# Reading a Nanobody Interface, One Mutation at a Time

## The target and its site

The target is a nucleotidyl transferase domain-containing protein from Pseudomonadota, and the sequence shown may be only one domain of it. Enzymes of this broad family transfer nucleotide groups onto other molecules.

Target sequence: MKVKTALILCAGLGKRLNPLTLEKPKPLLELNNTTLLENTINLIKKLGIKKIFLNTFHLKDQISDYLKKKKFDISIDIISDGHEILDTGGGIRNMINNSKEKDFLIFNPDTIWDSNYLKSIKQMNEFFENNNIKNILLVVNKKLSFDKKLKGDFNLKKNLLSRNTENEYIYTGCQIFSKDLLNNNQKKIFSVTEIWNELIAKNSLFGFDSSSKFYHLTDLEIYNKLLKDY

The site considered here combines helical residues (Lys15, Pro19, Leu20, Thr21, Leu22, Glu23, Lys60, Asp61, Gln62 and Asn224) with loop residues (Leu13, Asn18, Phe57, His58, Leu59, Gly82, His83 and Ile85). It offers greasy side chains, an aromatic ring, and charges of both signs.

The binder is a nanobody, a single antibody domain that usually grips its target through three loops, CDR1, CDR2 and CDR3. Residues are numbered sequentially along each chain, not by an antibody scheme.

Starting nanobody: QVKLEESGGGLVQAGRSLRLSCAASEHLSSFLQMGWFRQAPGKERESVAVIDIDDGDTSYADSVKGRFTISRDNAKKTLYLQMNSLKPEDTAVYYCAAVPRRKPGRLSWGQGTQVTVSS

Predicted complex (target, then binder):
Amino acid sequence: MKVKTALILCAGLGKRLNPLTLEKPKPLLELNNTTLLENTINLIKKLGIKKIFLNTFHLKDQISDYLKKKKFDISIDIISDGHEILDTGGGIRNMINNSKEKDFLIFNPDTIWDSNYLKSIKQMNEFFENNNIKNILLVVNKKLSFDKKLKGDFNLKKNLLSRNTENEYIYTGCQIFSKDLLNNNQKKIFSVTEIWNELIAKNSLFGFDSSSKFYHLTDLEIYNKLLKDY
Amino acid sequence: QVKLEESGGGLVQAGRSLRLSCAASEHLSSFLQMGWFRQAPGKERESVAVIDIDDGDTSYADSVKGRFTISRDNAKKTLYLQMNSLKPEDTAVYYCAAVPRRKPGRLSWGQGTQVTVSS
């Protein structure tokens, strides 16, 4: 893969898992004795990526302490979002500003990443490289979601994403993102969805169907079900 | 730094009610979230209730849903926990906690107040 650097989004408040996440950052929640963050890091390592940036805000000292103790065999730089909530787009820009790379693989750790995603992410990257595109989102049909309450984010036709009144595909939390997508957005605080909306309007938001069972740690109810069933 | 002081604990019979207070040294708008935790002897500390300061959204542990209510009074800089229909398993030291808006790296904690529920 030509992409050499991954970003992990660890700055969220995790409010839908409250009261649990008041004391513990969501990426450090565990399933089967493994944190969501470790699952994400392990998948990134299996992709052959050697460099990770992750951002922090909520309970950031716990994340840094965890990484010091675990000593993962991969380069990880912690980028603080500072004193304000930057949102997803602001966090991505802040991390990218610390790199000379052009293209990044981005992960939301809220998805329970496993080896079933390895093939899909590699194929998505091949599509990205072969078509010389600047973005692509890994999506999954909502029928494959463990959480049946999740509504679709997009529809997918020939690797192009759009929105209608009824949407069949969920964004998995994994995307390839070119720093060039930031050229026309100078905001410090913004959602990455602003960039996606611009790309949809230009008929240029790309998607790749993962076809994998999708487990997302949505809220406390789902977490309790996963603790019993996963 | 931020100071949080709990009060209102004590000995109470099962089935009765108690209200805990947490006085903050700063305006509550200086926090992102505030909450109540409890620790029974020999057990790990557990989260009980959380309130988001900006939108007022509340969340509760399953063990206390329908019995406990978190609330606040911004003018008094005070967080409350109303505990109704108390059970012996609610016996614990109760702690107030808050996430500072400008330094969200870790929680600020109170020193705790004992609640003992006799049956």

Every structure and every binding outcome below is computed, not measured in a laboratory. For the starting nanobody, the model does not settle on a placement against the target, so its contacts cannot be read. It serves as the first baseline.

## Across the three loops

The first variant carries Arg101→Lys, in CDR3. The predicted affinity is compromised, and the baseline stays. Neither residue can be placed reliably against the target, so the contacts do not explain the result. Both side chains are positively charged, which suggests that charge alone does not make them interchangeable here.

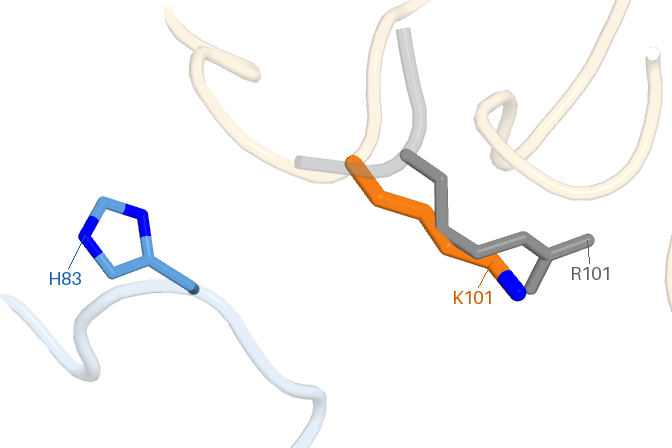
Close-up of Arg101→Lys near target residue His83, with the old side chain in gray, the new one in orange and the target's residues in blue. Only one of the repeated predictions is pictured each time, with dashes for its possible hydrogen bonds; only those that persist from model to model count as bonds in the text.

The next variant combines Gly35→Met in CDR1 with Val50→Asp and Ser59→Asn in CDR2. With these three mutations, the predicted association with the target seems to deteriorate, and the baseline is kept. No reliable contacts are available before or after. Val50→Asp replaces a greasy side chain with a charged one, which may be costly, but the mutations arrive together and none can be singled out.

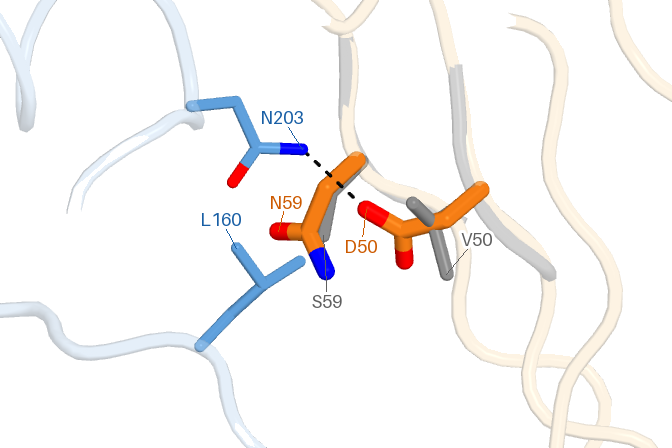
Close-up of Val50→Asp and Ser59→Asn near target residues Leu160 and Asn203, with the old binder laid onto the new pose.

Leu107→Ile, in CDR3, is tested alone. Relative to the baseline, it is likely detrimental to binding the target, and it is not carried forward. The two side chains are equally greasy and differ only in where they branch, so shape may matter at this position. With no dependable placement of either residue, that remains a guess.

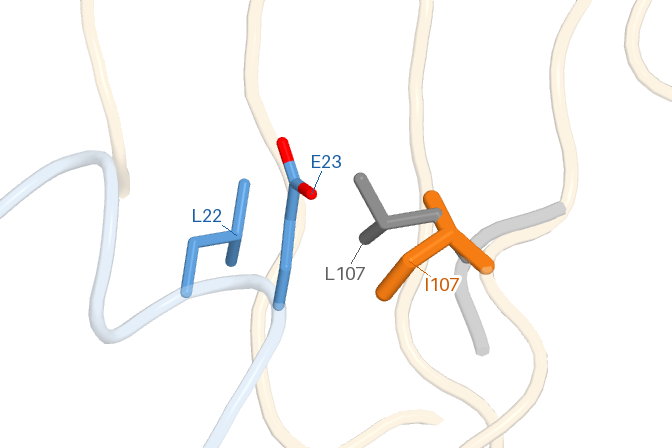
Close-up of Leu107→Ile near target residues Leu22 and Glu23, with the old binder laid onto the new pose.

Ser59→Glu, in CDR2, exchanges a small polar side chain for a longer, negatively charged one. The variant's predicted binding is weaker than the baseline's, so Ser59 remains. The added size or charge may be unwelcome, but the model gives no trustworthy contacts with which to decide.

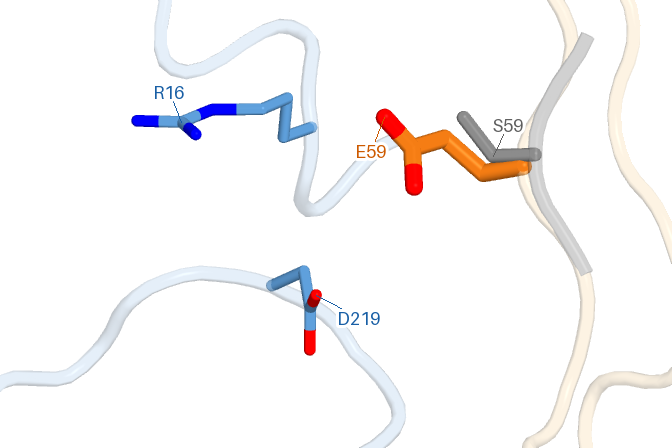
Close-up of Ser59→Glu near target residues Arg16 and Asp219, with the old binder laid onto the new pose.

Asp55→Pro in CDR2 comes together with Leu107→Phe in CDR3. The pair is annotated as affinity-reducing by prediction, and the baseline is unchanged. Asp55→Pro removes a negative charge while Leu107→Phe adds an aromatic ring. Either could contribute to the loss, but the pair does not separate them and no reliable contacts help.

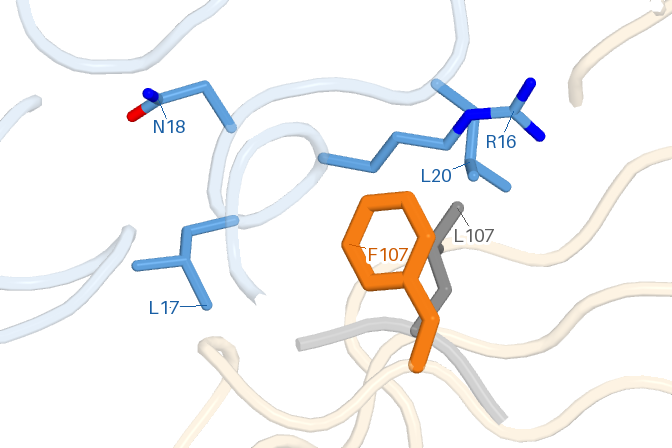
Close-up of Leu107→Phe near target residues Arg16, Leu17, Asn18 and Leu20, with the old binder laid onto the new pose.

## Position 33 in CDR1

Gln33→Arg replaces a neutral polar side chain with a longer, positively charged one. The predicted binding call is a gain, and this variant becomes the baseline. Gln33 had no dependable placement. Arg33 now has one: its side chain hydrogen-bonds to the target's backbone at Leu13 and Thr21 and to Asn18 and His58, and it packs against Leu22 and His58. The likely reason is that arginine's long side chain, rich in hydrogen-bonding groups, can serve several polar partners at once.

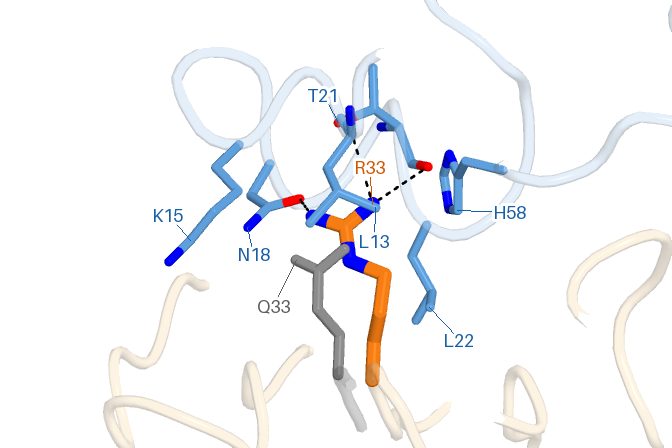
Close-up of Gln33→Arg with target residues Leu13, Lys15, Asn18, Thr21, Leu22 and His58.

Arg33→Ser returns to the same position with a short polar side chain. The predicted affinity is heavily compromised, and Arg33 stays in the baseline. All the contacts just described lose their support, and the model no longer places residue 33 with confidence. Serine can hydrogen-bond, but it is probably too small to replace arginine's reach.

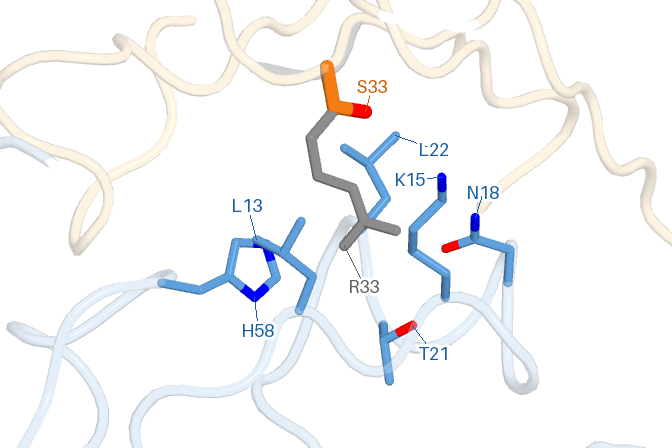
Close-up of Arg33→Ser with target residues Leu13, Lys15, Asn18, Thr21, Leu22 and His58, the variant laid onto the earlier design's pose.

## Position 52 in CDR2

Asp52→Glu lengthens an acidic side chain without changing its charge. With this mutation, the predicted association seems to improve, and Glu52 joins Arg33 in the baseline. Both Asp52 and Glu52 pack against the target's Lys15 and hydrogen-bond to Asn18. Elsewhere, Arg33 gains packing on Leu13 but loses its hydrogen bond to Asn18, and the binder's Asp57 loses its salt bridge with Lys15. A negative charge suits the neighborhood of Lys15, but the contacts do not show why the longer version does better.

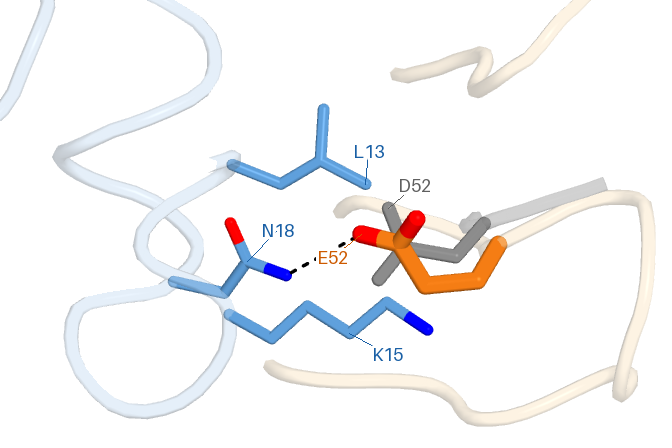
Close-up of Asp52→Glu with target residues Leu13, Lys15 and Asn18.

## CDR3 and its neighbors

Ile53→Gly in CDR2 is combined with Lys103→Asn and Pro104→Thr in CDR3. Relative to the baseline, the trio is likely beneficial for binding the target, and all three mutations are carried forward. Residues 53 and 103 make no lasting contact with the target before or after. Pro104 already packs on Phe57 and shares a backbone hydrogen bond with Leu59. Thr104 keeps both and adds a side-chain hydrogen bond to the backbone of Phe57. Arg33 also regains Asn18 while giving up its packing on Leu13. Threonine's hydroxyl may help, but the trio does not isolate it.

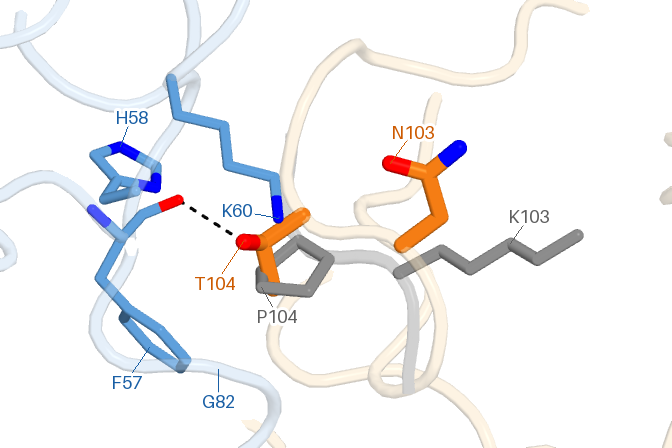
Close-up of Pro104→Thr and Lys103→Asn with target residues Phe57, His58, Lys60 and Gly82.

Asn103→Phe puts a large aromatic ring in place of a small polar side chain. The variant's predicted binding is much weaker than the baseline's, so Asn103 stays. Neither residue holds a lasting contact with the target, and the contacts therefore do not account for the size of the drop. One possibility is that a bulky, greasy ring finds no suitable partner here.

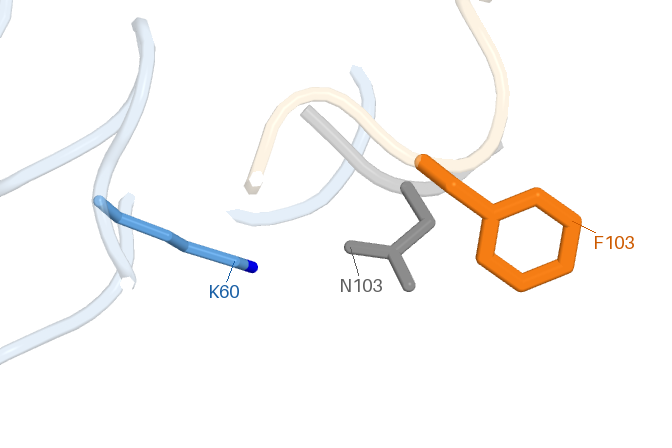
Close-up of Asn103→Phe near target residue Lys60.

Arg106→Ser + Leu107→Met changes two adjacent CDR3 residues. The pair is annotated as strongly affinity-reducing by prediction, and neither mutation is kept. In the baseline, Arg106 packs on the target's Asp61 and forms a salt bridge with it, whereas Ser106 merely grazes Leu59 and Asp61. Met107 packs on Leu22 just as Leu107 does, and Arg33 gains packing on Leu13. The lost charge pairing is the likelier cause, although a contribution from Met107 cannot be excluded.

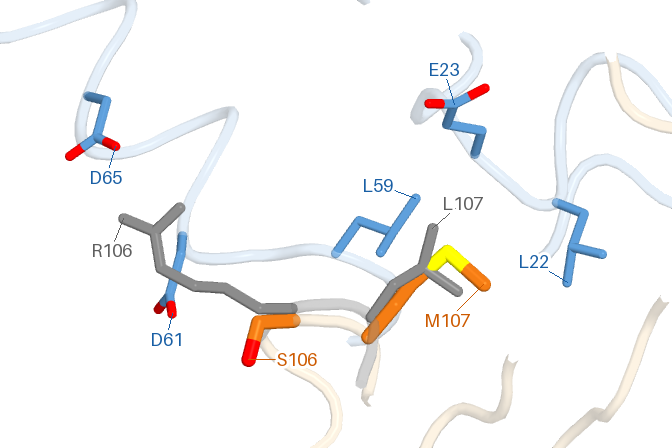
Close-up of Leu107→Met and Arg106→Ser with target residues Leu22, Glu23, Leu59, Asp61 and Asp65.

Gly105→Arg gives a residue with no side chain a long, positive one. The predicted binding call is no change, and the baseline keeps Gly105. The backbone hydrogen bond to Asp61 survives, and another forms with Lys60. Arg105 also packs on both residues and forms a salt bridge with Asp61, but its charge sits close to the like charge of Lys60. Attraction and repulsion may roughly cancel.

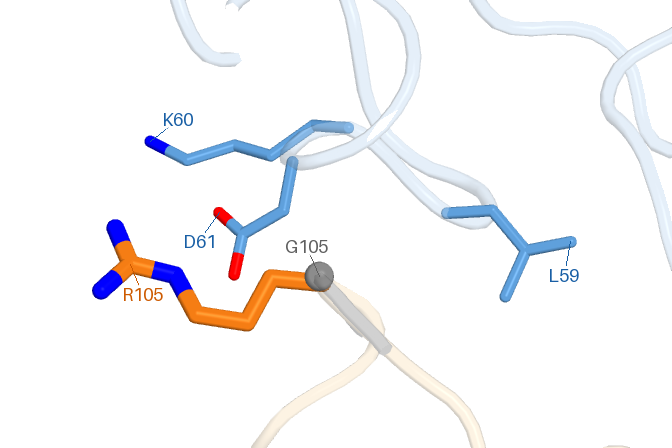
Close-up of Gly105→Arg with target residues Leu59, Lys60 and Asp61.

Gly35→Ala in CDR1 is paired with Thr104→Gln in CDR3. The predicted affinity is severely compromised, and the baseline stands. Gly35 only skims Leu22, while Thr104 holds Phe57 through its side chain and Leu59 through its backbone. After the change, neither position is placed reliably. Glutamine is polar like threonine but longer, so it may fit less well, yet the added methyl group of Ala35 could also contribute.

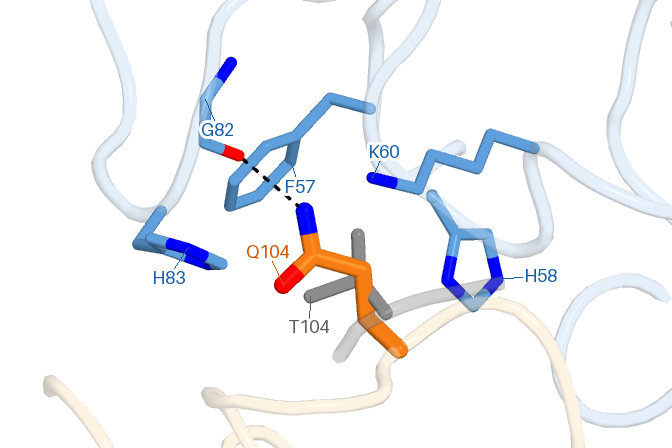
Close-up of Thr104→Gln with target residues Phe57, His58, Lys60, Gly82 and His83.

Leu28→Phe in CDR1 is joined by Val99→Leu in CDR3. With the pair, the predicted association seems to improve, and both mutations enter the baseline. Residue 28 has no lasting contact in either form. Val99 lightly touches Leu22, His58 and Leu59, and Leu99 touches only the last two. Meanwhile Leu107, itself unchanged, gains packing on Leu59. That extra greasy contact may help, but the contacts do not reveal which mutation matters.

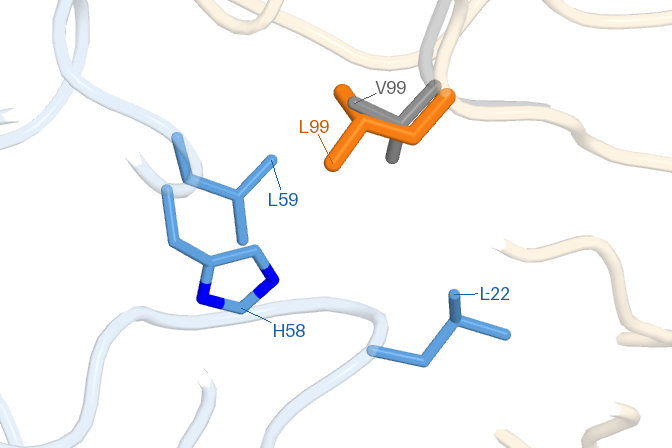
Close-up of Val99→Leu with target residues Leu22, His58 and Leu59.

## The complete interface

This last variant is the best design overall, with predicted binding far better than that of the starting nanobody. It carries Leu28→Phe, Gln33→Arg, Asp52→Glu, Ile53→Gly, Val99→Leu, Lys103→Asn and Pro104→Thr, and the model now places its interface with confidence.

Final nanobody: QVKLEESGGGLVQAGRSLRLSCAASEHFSSFLRMGWFRQAPGKERESVAVIEGDDGDTSYADSVKGRFTISRDNAKKTLYLQMNSLKPEDTAVYYCAALPRRNTGRLSWGQGTQVTVSS

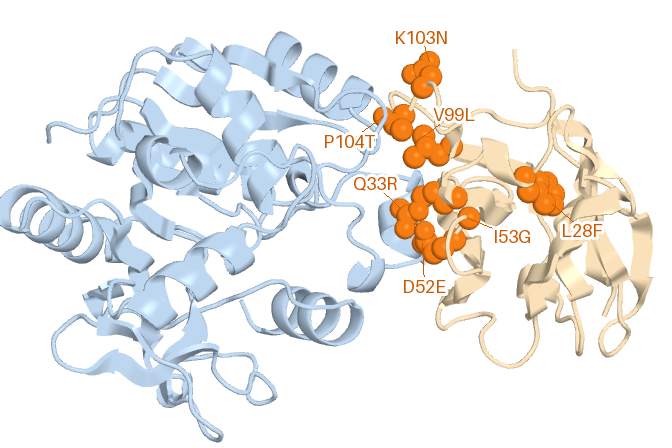
The whole final complex, with the target in pale blue, the binder in pale orange and the side chains that differ from the start as orange spheres.

## What this target wants from a binder

The predictions favor a long, positively charged arginine at position 33, where it reaches Leu13, Asn18, Thr21, Leu22 and His58. Glutamine and serine both fare worse there, making this the best-supported lesson. Near Lys15, they favor acidic side chains: Glu52 does better than Asp52, and Asp55 forms a salt bridge with Lys15 in the final model.

In CDR3, Arg106 pairs with Asp61, and its loss probably hurts, though it was tested only alongside Leu107→Met. Leucine is the safest choice at 107, where it packs on Leu22 and Leu59. Isoleucine alone does worse, while phenylalanine and methionine appear only in losing pairs. Threonine at 104 suits Phe57, but both its arrival and its replacement by glutamine come with other changes. Position 105 tolerates glycine or arginine about equally.

Around these anchors, Val50 packs on Asn18, Pro19 and Leu22, and Ser59 packs on Asn18, which favors keeping 50 greasy and 59 small. What the predictions advise against is a short side chain at 33, a bulky aromatic at 103 and a glutamate at 59.